Recognition of the cold shock-like protein CspA by a nanobody

The surface covered by this nanobody is a stretch of β-sheet on the cold shock-like protein CspA, where a tryptophan and several phenylalanines lie exposed between loops bearing lysines and aspartates. The structures and rankings that follow all come from computer prediction, and none from experiment.

Target sequence: MDTGTVKWFNETKGFGFISPDNGGDDLFAHFSEIRGTGFKTLTDNQKVSYEVKRGPKGLQASNITPL

Starting nanobody: QVQLVESGGGLVQAGGSLRLSCAASGRTSSIKIVGWFRQAPGKEREIVGAIRLSDDSTYYADSVRGRVTISRDYAQNTVYLQMNSLKPEDTAVYYCAALSRDTTFNDYLVIAMDYWGQGTQVTVSS

The two are predicted to dock like this:
């Protein structure tokens, strides 16, 4: 489990990027990886936990859980 | 709100060069990243390279590294893609695109872009 801060999230398109707390490149965040019920969205500067997985275009966040 | 128009495409022989232009109009002050992308028939659109407008730092895909250069003209709101040593596999429709948010350069930019141009055809004959 890793933690980070949502750098920005585009609600209309359903994706954004997470800035890892421990540094490094921004991680792609797709709405389908957000855990929970209701609207699957994130807000700028929101704290989250996640797991890193390698996607087809590079690293992305999975199992994204608001903190 | 932002409009992008590509120009400079055409037919060129292998080994030749072309410079593509991407002219931006509208609310251009919000743009943080401009990228060049291409799509060959039957293939997915892929990144060619990108430039961050705050510091002119650039990124190039491995398939074109060493053969392309991205630059800009601040006065004209224009970003250029200089392509050299062209190969038949470079044949594609080339698009410029713009993003109003900053992020690290990566291949997810093809998904992230806010605005797209209509594209310009580049055909490289053998």
């Amino acid at each position: 489990m890793d933690t980070g801060t949502v750098k920005w999230f585009n609600e209309t398109k359903g994706f954004g990027f997470i800035s890892p707390d421990n540094g490094g490149d921004d991680l792609f965040a797709h709405f389908s990886e957000i855990r929970g019920t209701g609207f699957k969205t994130l807000t700028d500067n929101q704290k989250v936990s996640y797991e890193v997985k390698r996607g087809p275009k590079g690293l992305q966040a999975s199992n994204i859980t608001p903190l | 709100q932002v409009q992008l128009v590509e120009s400079g495409g055409g037919l060129v022989q292998a080994g030749g060069s072309l410079r593509l232009s991407c002219a931006a109009s509208g609310r251009t002050s919000s743009i943080k990243i401009v990228g060049w992308f291409r799509q060959a028939p039957g293939k997915e659109r892929e990144i060619v390279g990108a430039i961050r407008l705050s510091d002119d730092s650039t990124y190039y895909a491995d398939s074109v590294r060493g053969r392309v250069t991205i630059s800009r003209d601040y006065a004209q709101n224009t970003v250029y893609l200089q392509m050299n040593s062209l190969k038949p596999e470079d044949t594609a429709v080339y698009y410029c695109a713009a993003l109003s948010r900053d992020t690290t350069f990566n291949d997810y930019l093809v998904i992230a872009m806010d605005y797209w141009g209509q594209g310009t055809q580049v055909t490289v004959s053998s």

Residues are numbered sequentially along each chain, without an antibody numbering scheme. The starting nanobody meets the target through its CDR3 loop, which lies over the target's Trp8, Phe15, Phe17 and Phe28 and reaches Lys13, Asp26, Asp44 and Lys57 around them. Mutations always refer to the nanobody and lie in CDR3 unless noted. Each variant is made from, and compared with, the working design, meaning the best found so far.

1. Val34→Met/Asp102→Glu/Leu109→Phe ranks far worse than the starting design, and no reliable complex is predicted. Val34, in CDR1, and Leu109 have no steady contact with the target, while Asp102 hydrogen-bonds to the target's Trp8 through its backbone. Larger residues at 34 and 109 might disturb the loop's support, but the three effects cannot be separated.

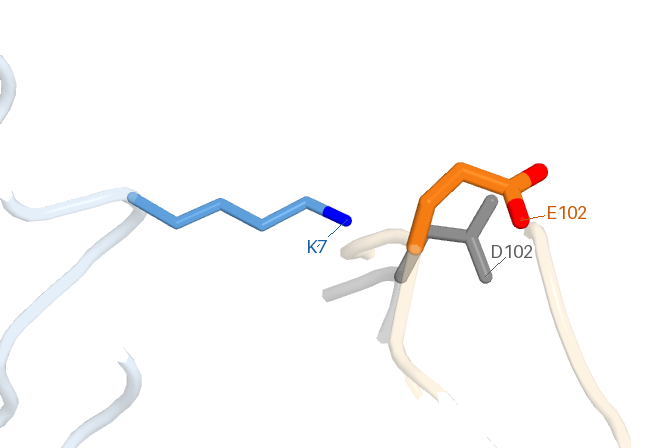
Asp102→Glu near the target's Lys7, with the old side chain in gray, the new one in orange and the target in blue. The close-ups each come from a single predicted structure, whose polar contacts are dashed; some don't hold up in repeat predictions, and the text doesn't count them.

2. Arg101→Val ranks far worse, leaving the nanobody without a dependable placement. The arginine lies against the target's Trp8 and forms a salt bridge with its Asp44. Valine is short and uncharged, so it probably replaces neither interaction.

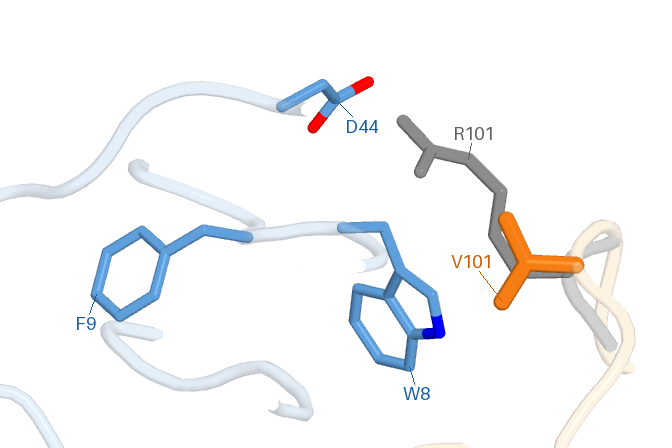
Arg101→Val with the target's Trp8, Phe9 and Asp44.

3. With Thr104→Val the design ranks far worse, and its binding mode becomes uncertain. The threonine rests on the target's Asp25 and Asp26, hydrogen-bonding to Asp26 through both its backbone and its hydroxyl. Valine has nearly the same shape with a methyl in place of that hydroxyl, which suggests that this acidic loop needs a polar partner.

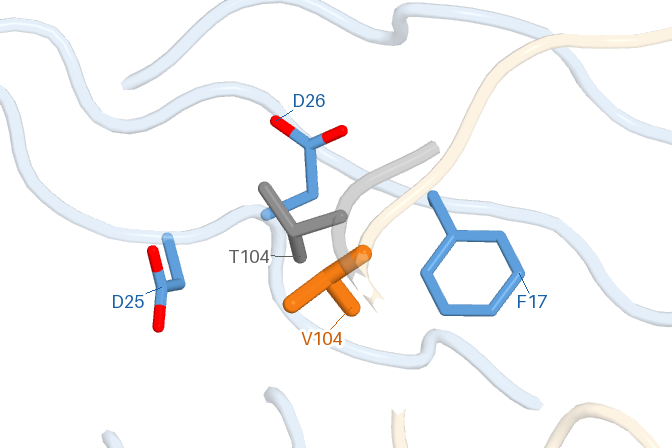
Thr104→Val with the target's Phe17, Asp25 and Asp26.

4. Thr104→Ser/Asn106→Thr ranks better, and the pair enters the working design. Serine keeps the threonine's contacts and adds a hydrogen bond to the side chain of the target's Asp26. Asn106 only grazes the target's Phe17 and Asp26, whereas Thr106 settles against Phe17. Either gain could be responsible, and the improvement comes although the nanobody's Ile111 loses contact with the target's Phe15 and Lys57.

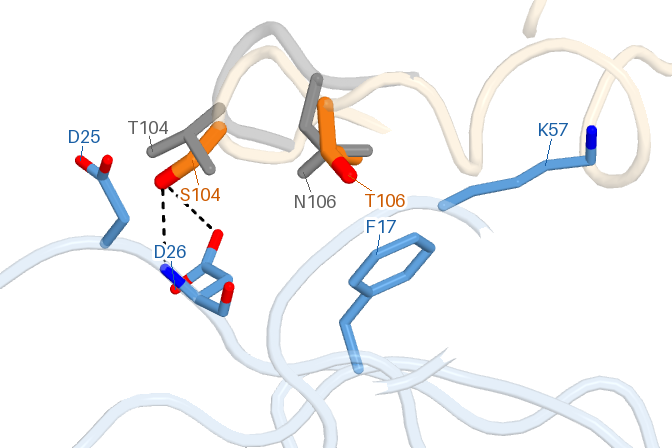
Thr104→Ser/Asn106→Thr with the target's Phe17, Asp25, Asp26 and Lys57.

5. Thr103→Val ranks better and is carried forward. The threonine touches the target's Phe17 and hydrogen-bonds to Asp26. Valine gives up that bond and packs against both residues, and the nanobody's Ala112 also comes to meet Phe17. The exchange that costs so much at 104 thus helps one residue earlier, probably because a nonpolar surface better suits the neighbouring aromatic ring.

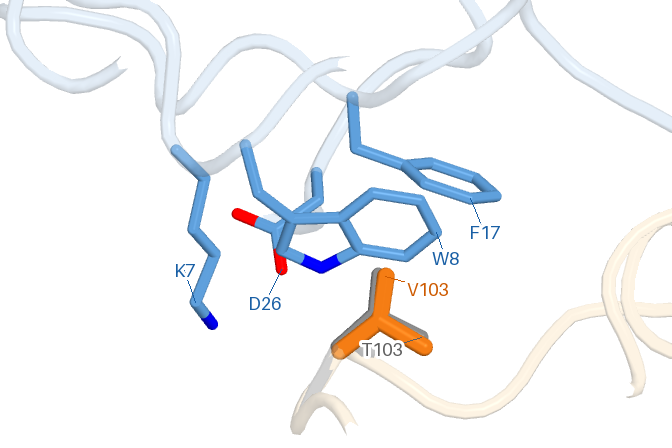
Thr103→Val with the target's Lys7, Trp8, Phe17 and Asp26.

6. Val103→Ala ranks far worse. Alanine still touches the target's Phe17 but no longer reaches Asp26. Removing two methyl groups probably leaves the space between them underfilled, so nonpolar character appears to need some bulk to go with it.

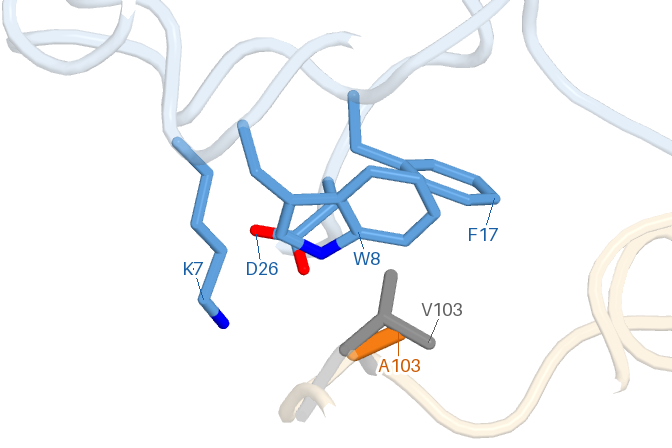
Val103→Ala with the target's Lys7, Trp8, Phe17 and Asp26.

7. The variant Asp102→Glu/Asp107→Gly/Val110→Ile ranks better, and all three mutations are kept. Glu102 retains the backbone hydrogen bond to the target's Trp8, and Ile110 leans on the target's Lys57 as valine does. The clearest change is at 107, where the aspartate's packing against Lys57 gives way to a hydrogen bond between the two backbones. Glycine may permit this closer approach, though it is not tested alone. Elsewhere, the nanobody's Arg101 loses its salt bridge, Thr106 leaves the target's Phe17 and Ala112 leaves Phe15. Glu102, also present in variant 1, is evidently acceptable in this setting.

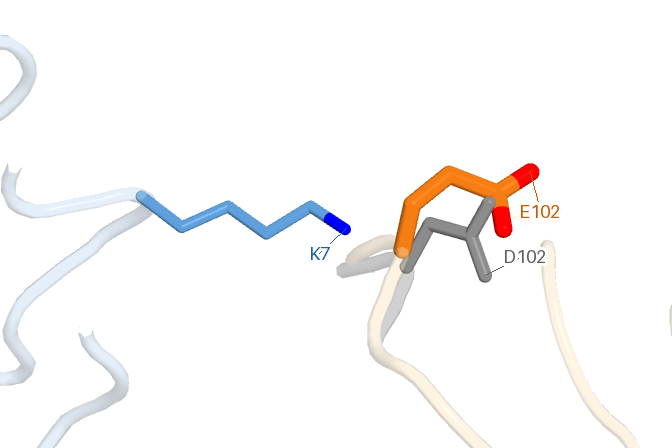
Asp102→Glu near the target's Lys7.

8. Val103→Tyr/Gly107→Trp ranks far worse and yields no trustworthy model of the complex. Both mutations put large rings where the loop runs close to the target, with Val103 against Phe17 and Asp26 and Gly107 against the backbone of Lys57. Crowding at either site is a plausible cause.

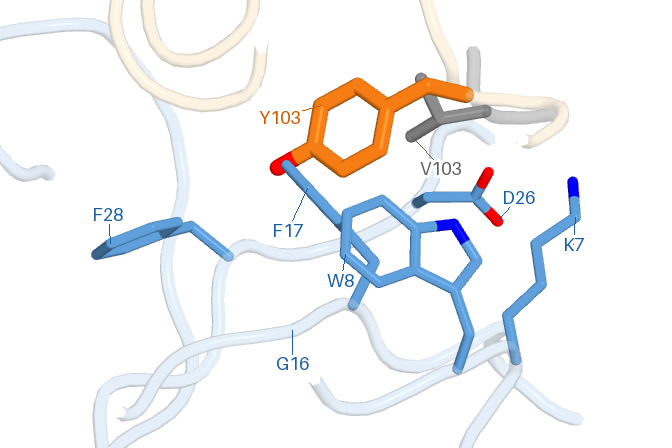
Val103→Tyr laid onto the earlier design's pose, with the target's Trp8, Phe17, Asp26 and Phe28.

9. Gly107→Asn/Tyr108→His/Ile111→Leu ranks far worse. Asn107 touches the target's Lys57 without the backbone hydrogen bond. His108 keeps the tyrosine's packing against the target's Phe17, Phe28, Lys57 and Gly58, but loses its hydrogen bonds to the Gly58 backbone and to Gln60. Leu111 meets Phe28, whereas the isoleucine in the working design meets Phe15 and Lys57. The missing hydrogen bonds offer a likely explanation, although no single mutation can be blamed.

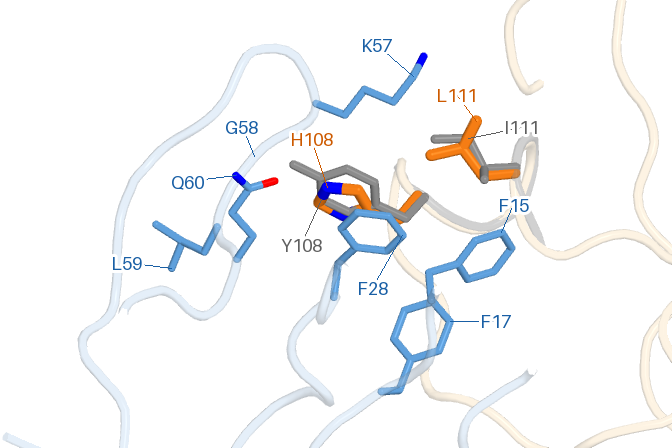
Tyr108→His and Ile111→Leu with the target's Phe15, Phe17, Phe28, Lys57, Gly58 and Gln60.

10. For Leu99→Ile/Ser104→Arg/Tyr108→Glu the ranking is far worse, and the complex cannot be placed with confidence. Leu99 has no steady target contact to lose. Arg104 would complement the charge of the target's Asp25 and Asp26, but it replaces a small, closely bonded hydroxyl with a long chain. Glu108 would bring a negative charge to the target's Phe17 and Phe28 in place of an aromatic ring. Either could account for the result.

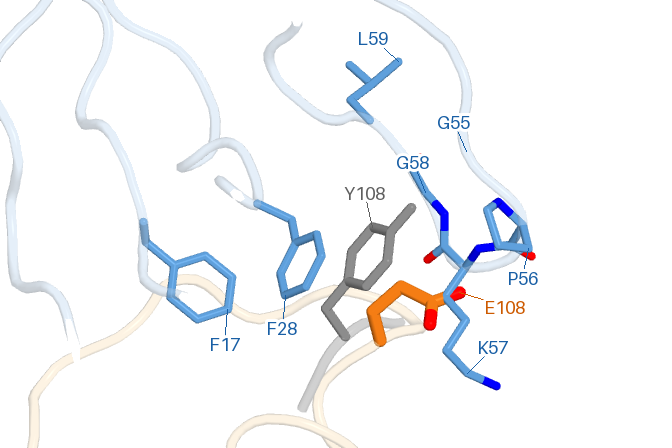
Tyr108→Glu laid onto the earlier design's pose, with the target's Phe17, Phe28, Lys57 and Gly58.

11. Asp114→Ser ranks about the same and is not adopted. The aspartate only brushes the target's Lys13, and serine makes no steady contact, while the salt bridge from the nanobody's Arg101 to the target's Asp44 reappears. A charge this far out on the rim seems to contribute little.

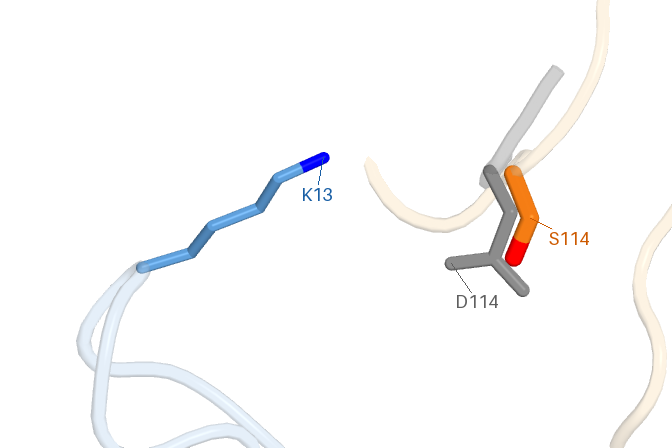
Asp114→Ser with the target's Lys13.

12. Met113→Gly ranks far worse, with no convincing arrangement of the two proteins. The methionine makes only glancing contact with the target's Lys13 in the working design, so the contacts do not explain the loss. Its side chain may help hold CDR3 in shape, or glycine may make the loop too flexible.

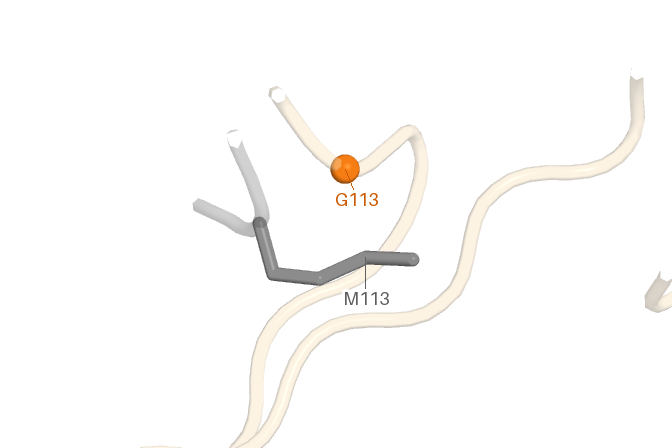
Met113→Gly, with no target residue close enough to be drawn.

13. Ile110→Pro ranks far worse. The isoleucine lies against the target's Lys57, whereas proline makes no steady contact, and the adjacent Ile111 also parts from Lys57. A regained backbone hydrogen bond from the nanobody's Met113 to the target's Lys13 does not compensate. Proline's constrained backbone probably reshapes the segment that covers the lysine's hydrocarbon stem.

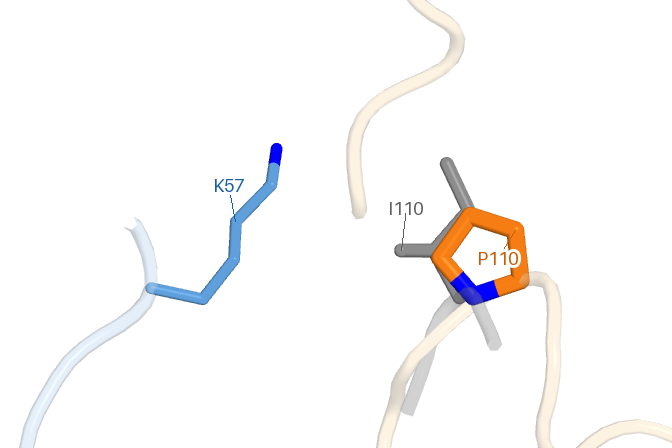
Ile110→Pro with the target's Lys57.

14. The pair Ser104→Leu/Gly107→Ser ranks far worse. Leucine preserves the packing on the target's Asp25 and Asp26 and the hydrogen bond from its own backbone, but both bonds made by the serine hydroxyl disappear. Ser107 bonds to the backbone of the target's Lys57 through its side chain, replacing the link between backbones. New contacts from the nanobody's Thr106, Ile111 and Asp114, to the target's Phe17, Phe28 and Lys13 respectively, fail to offset these changes. The result agrees with variant 3 on the value of a hydroxyl at 104, though position 107 may share the cost.

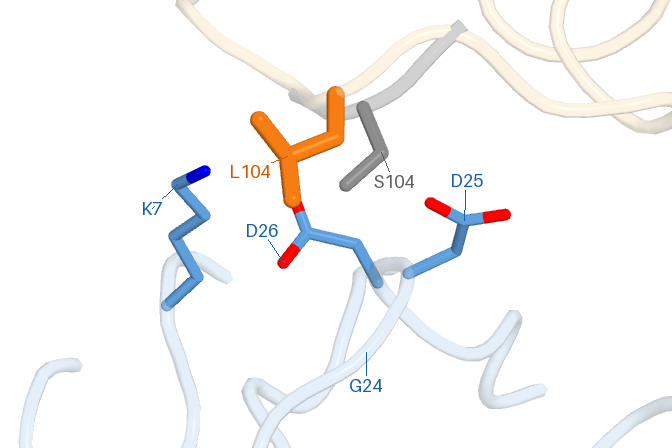
Ser104→Leu with the target's Lys7, Gly24, Asp25 and Asp26.

15. Gly107→Ala/Tyr108→Arg/Ile110→Val ranks far worse and gives no reliable binding mode. All three positions border the target's Lys57. Valine at 110 is already present in earlier working designs, so suspicion falls on the other two mutations. Alanine adds a methyl where the backbones meet, and arginine trades the tyrosine ring for a positive charge beside the lysine.

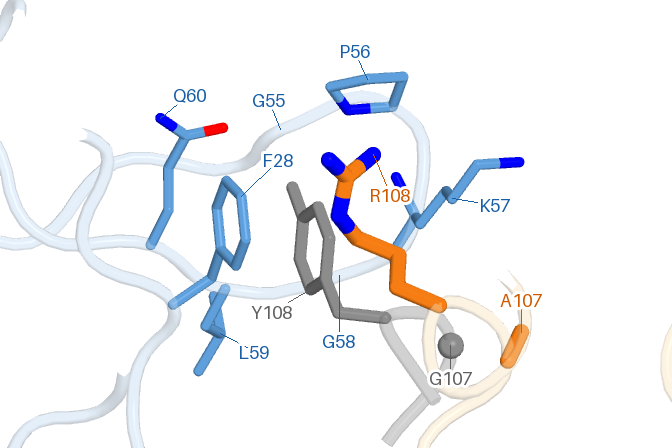
Tyr108→Arg and Gly107→Ala laid onto the earlier design's pose, with the target's Phe28, Lys57, Gly58 and Gln60.

16. Tyr108→Ile/Ile111→Arg/Ala112→Val ranks far worse, and the predicted complex is again uncertain. Ile108 lacks both the flat ring and the hydroxyl of tyrosine. Arg111 introduces a charge where isoleucine covers the target's Phe15 and Lys57, and Val112 adds bulk where alanine meets the target's Phe17. Any of these could upset the fit over the aromatic patch.

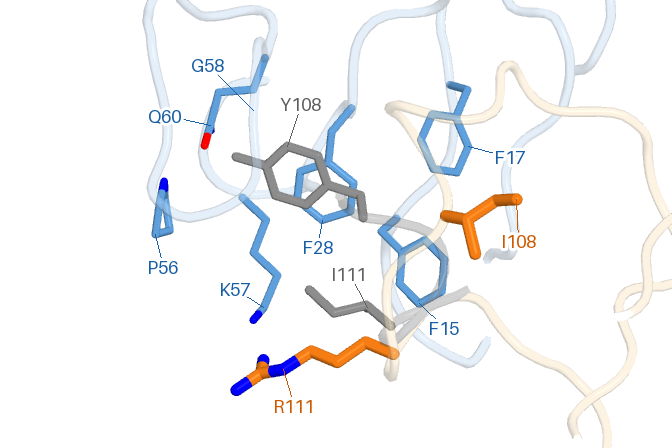
Tyr108→Ile and Ile111→Arg laid onto the earlier design's pose, with the target's Phe15, Phe17, Phe28 and Lys57.

17. Val103→Leu ranks better and joins the working design. Leucine contacts the same target residues as valine, Phe17 and Asp26, and probably fills the space between them more completely. The rest of the loop adjusts as well: Arg101 recovers its salt bridge to the target's Asp44, Thr106 meets Asp25, and Tyr108 exchanges its hydrogen bond to Gln60 for one to the backbone of Leu59.

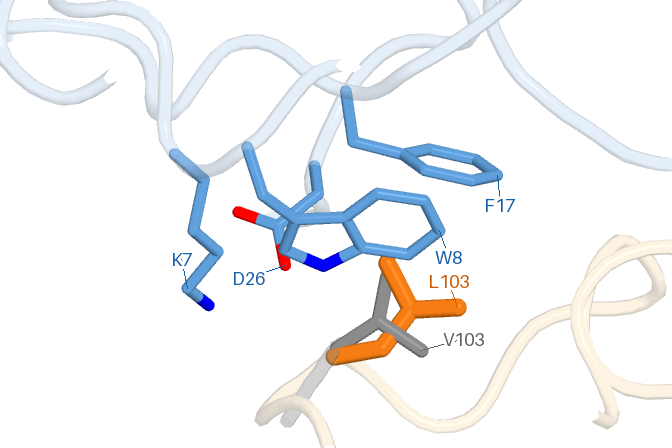
Val103→Leu with the target's Lys7, Trp8, Phe17 and Asp26.

Variant 17 is the best design overall. It carries Asp102→Glu/Thr103→Leu/Thr104→Ser/Asn106→Thr/Asp107→Gly/Val110→Ile, ranks far better than the starting nanobody and has a confidently predicted interface.

Final nanobody: QVQLVESGGGLVQAGGSLRLSCAASGRTSSIKIVGWFRQAPGKEREIVGAIRLSDDSTYYADSVRGRVTISRDYAQNTVYLQMNSLKPEDTAVYYCAALSRELSFTGYLIIAMDYWGQGTQVTVSS

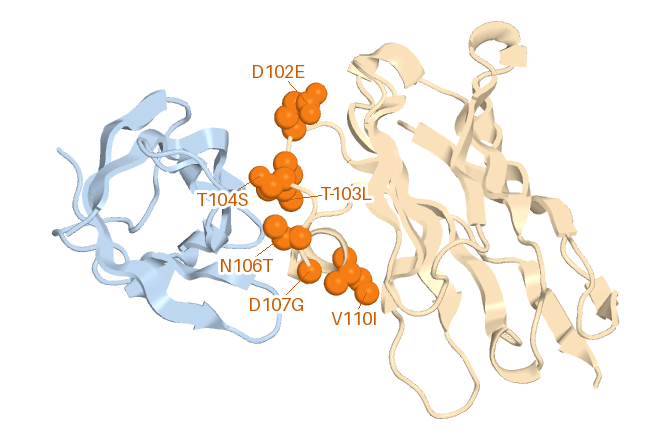
The final complex, with the target in pale blue, the nanobody in pale orange and the side chains that differ from the start as orange spheres.

On this target, the predictions favor a CDR3 that covers the exposed rings and forms hydrogen bonds around their edges. Nanobody position 103 prefers a medium-sized aliphatic side chain against the target's Phe17 and Asp26, with leucine ahead of valine and valine ahead of threonine or alanine. Position 104 prefers a small hydroxyl-bearing residue for Asp26, and position 101 favors an arginine spanning Trp8 and Asp44. Tyrosine at 108 packs on the target's Phe17 and Phe28 while bonding to the backbone of Gly58 and Leu59, and glycine at 107 pairs with the backbone of Lys57. Every variant replacing that tyrosine or glycine ranks far worse, though always alongside other mutations. The nanobody's nonpolar Ile111 and Ala112 complete the cover over the target's Phe28, Trp8 and Phe17.

The predictions argue against removing the charge and reach of 101 or the hydroxyl of 104, against shrinking 103, and, less certainly, against large rings at 103 or 107 and charges at 108 or 111. They also disfavor proline at 110 and glycine at 113, where the shape of the loop may matter as much as direct contact with the target.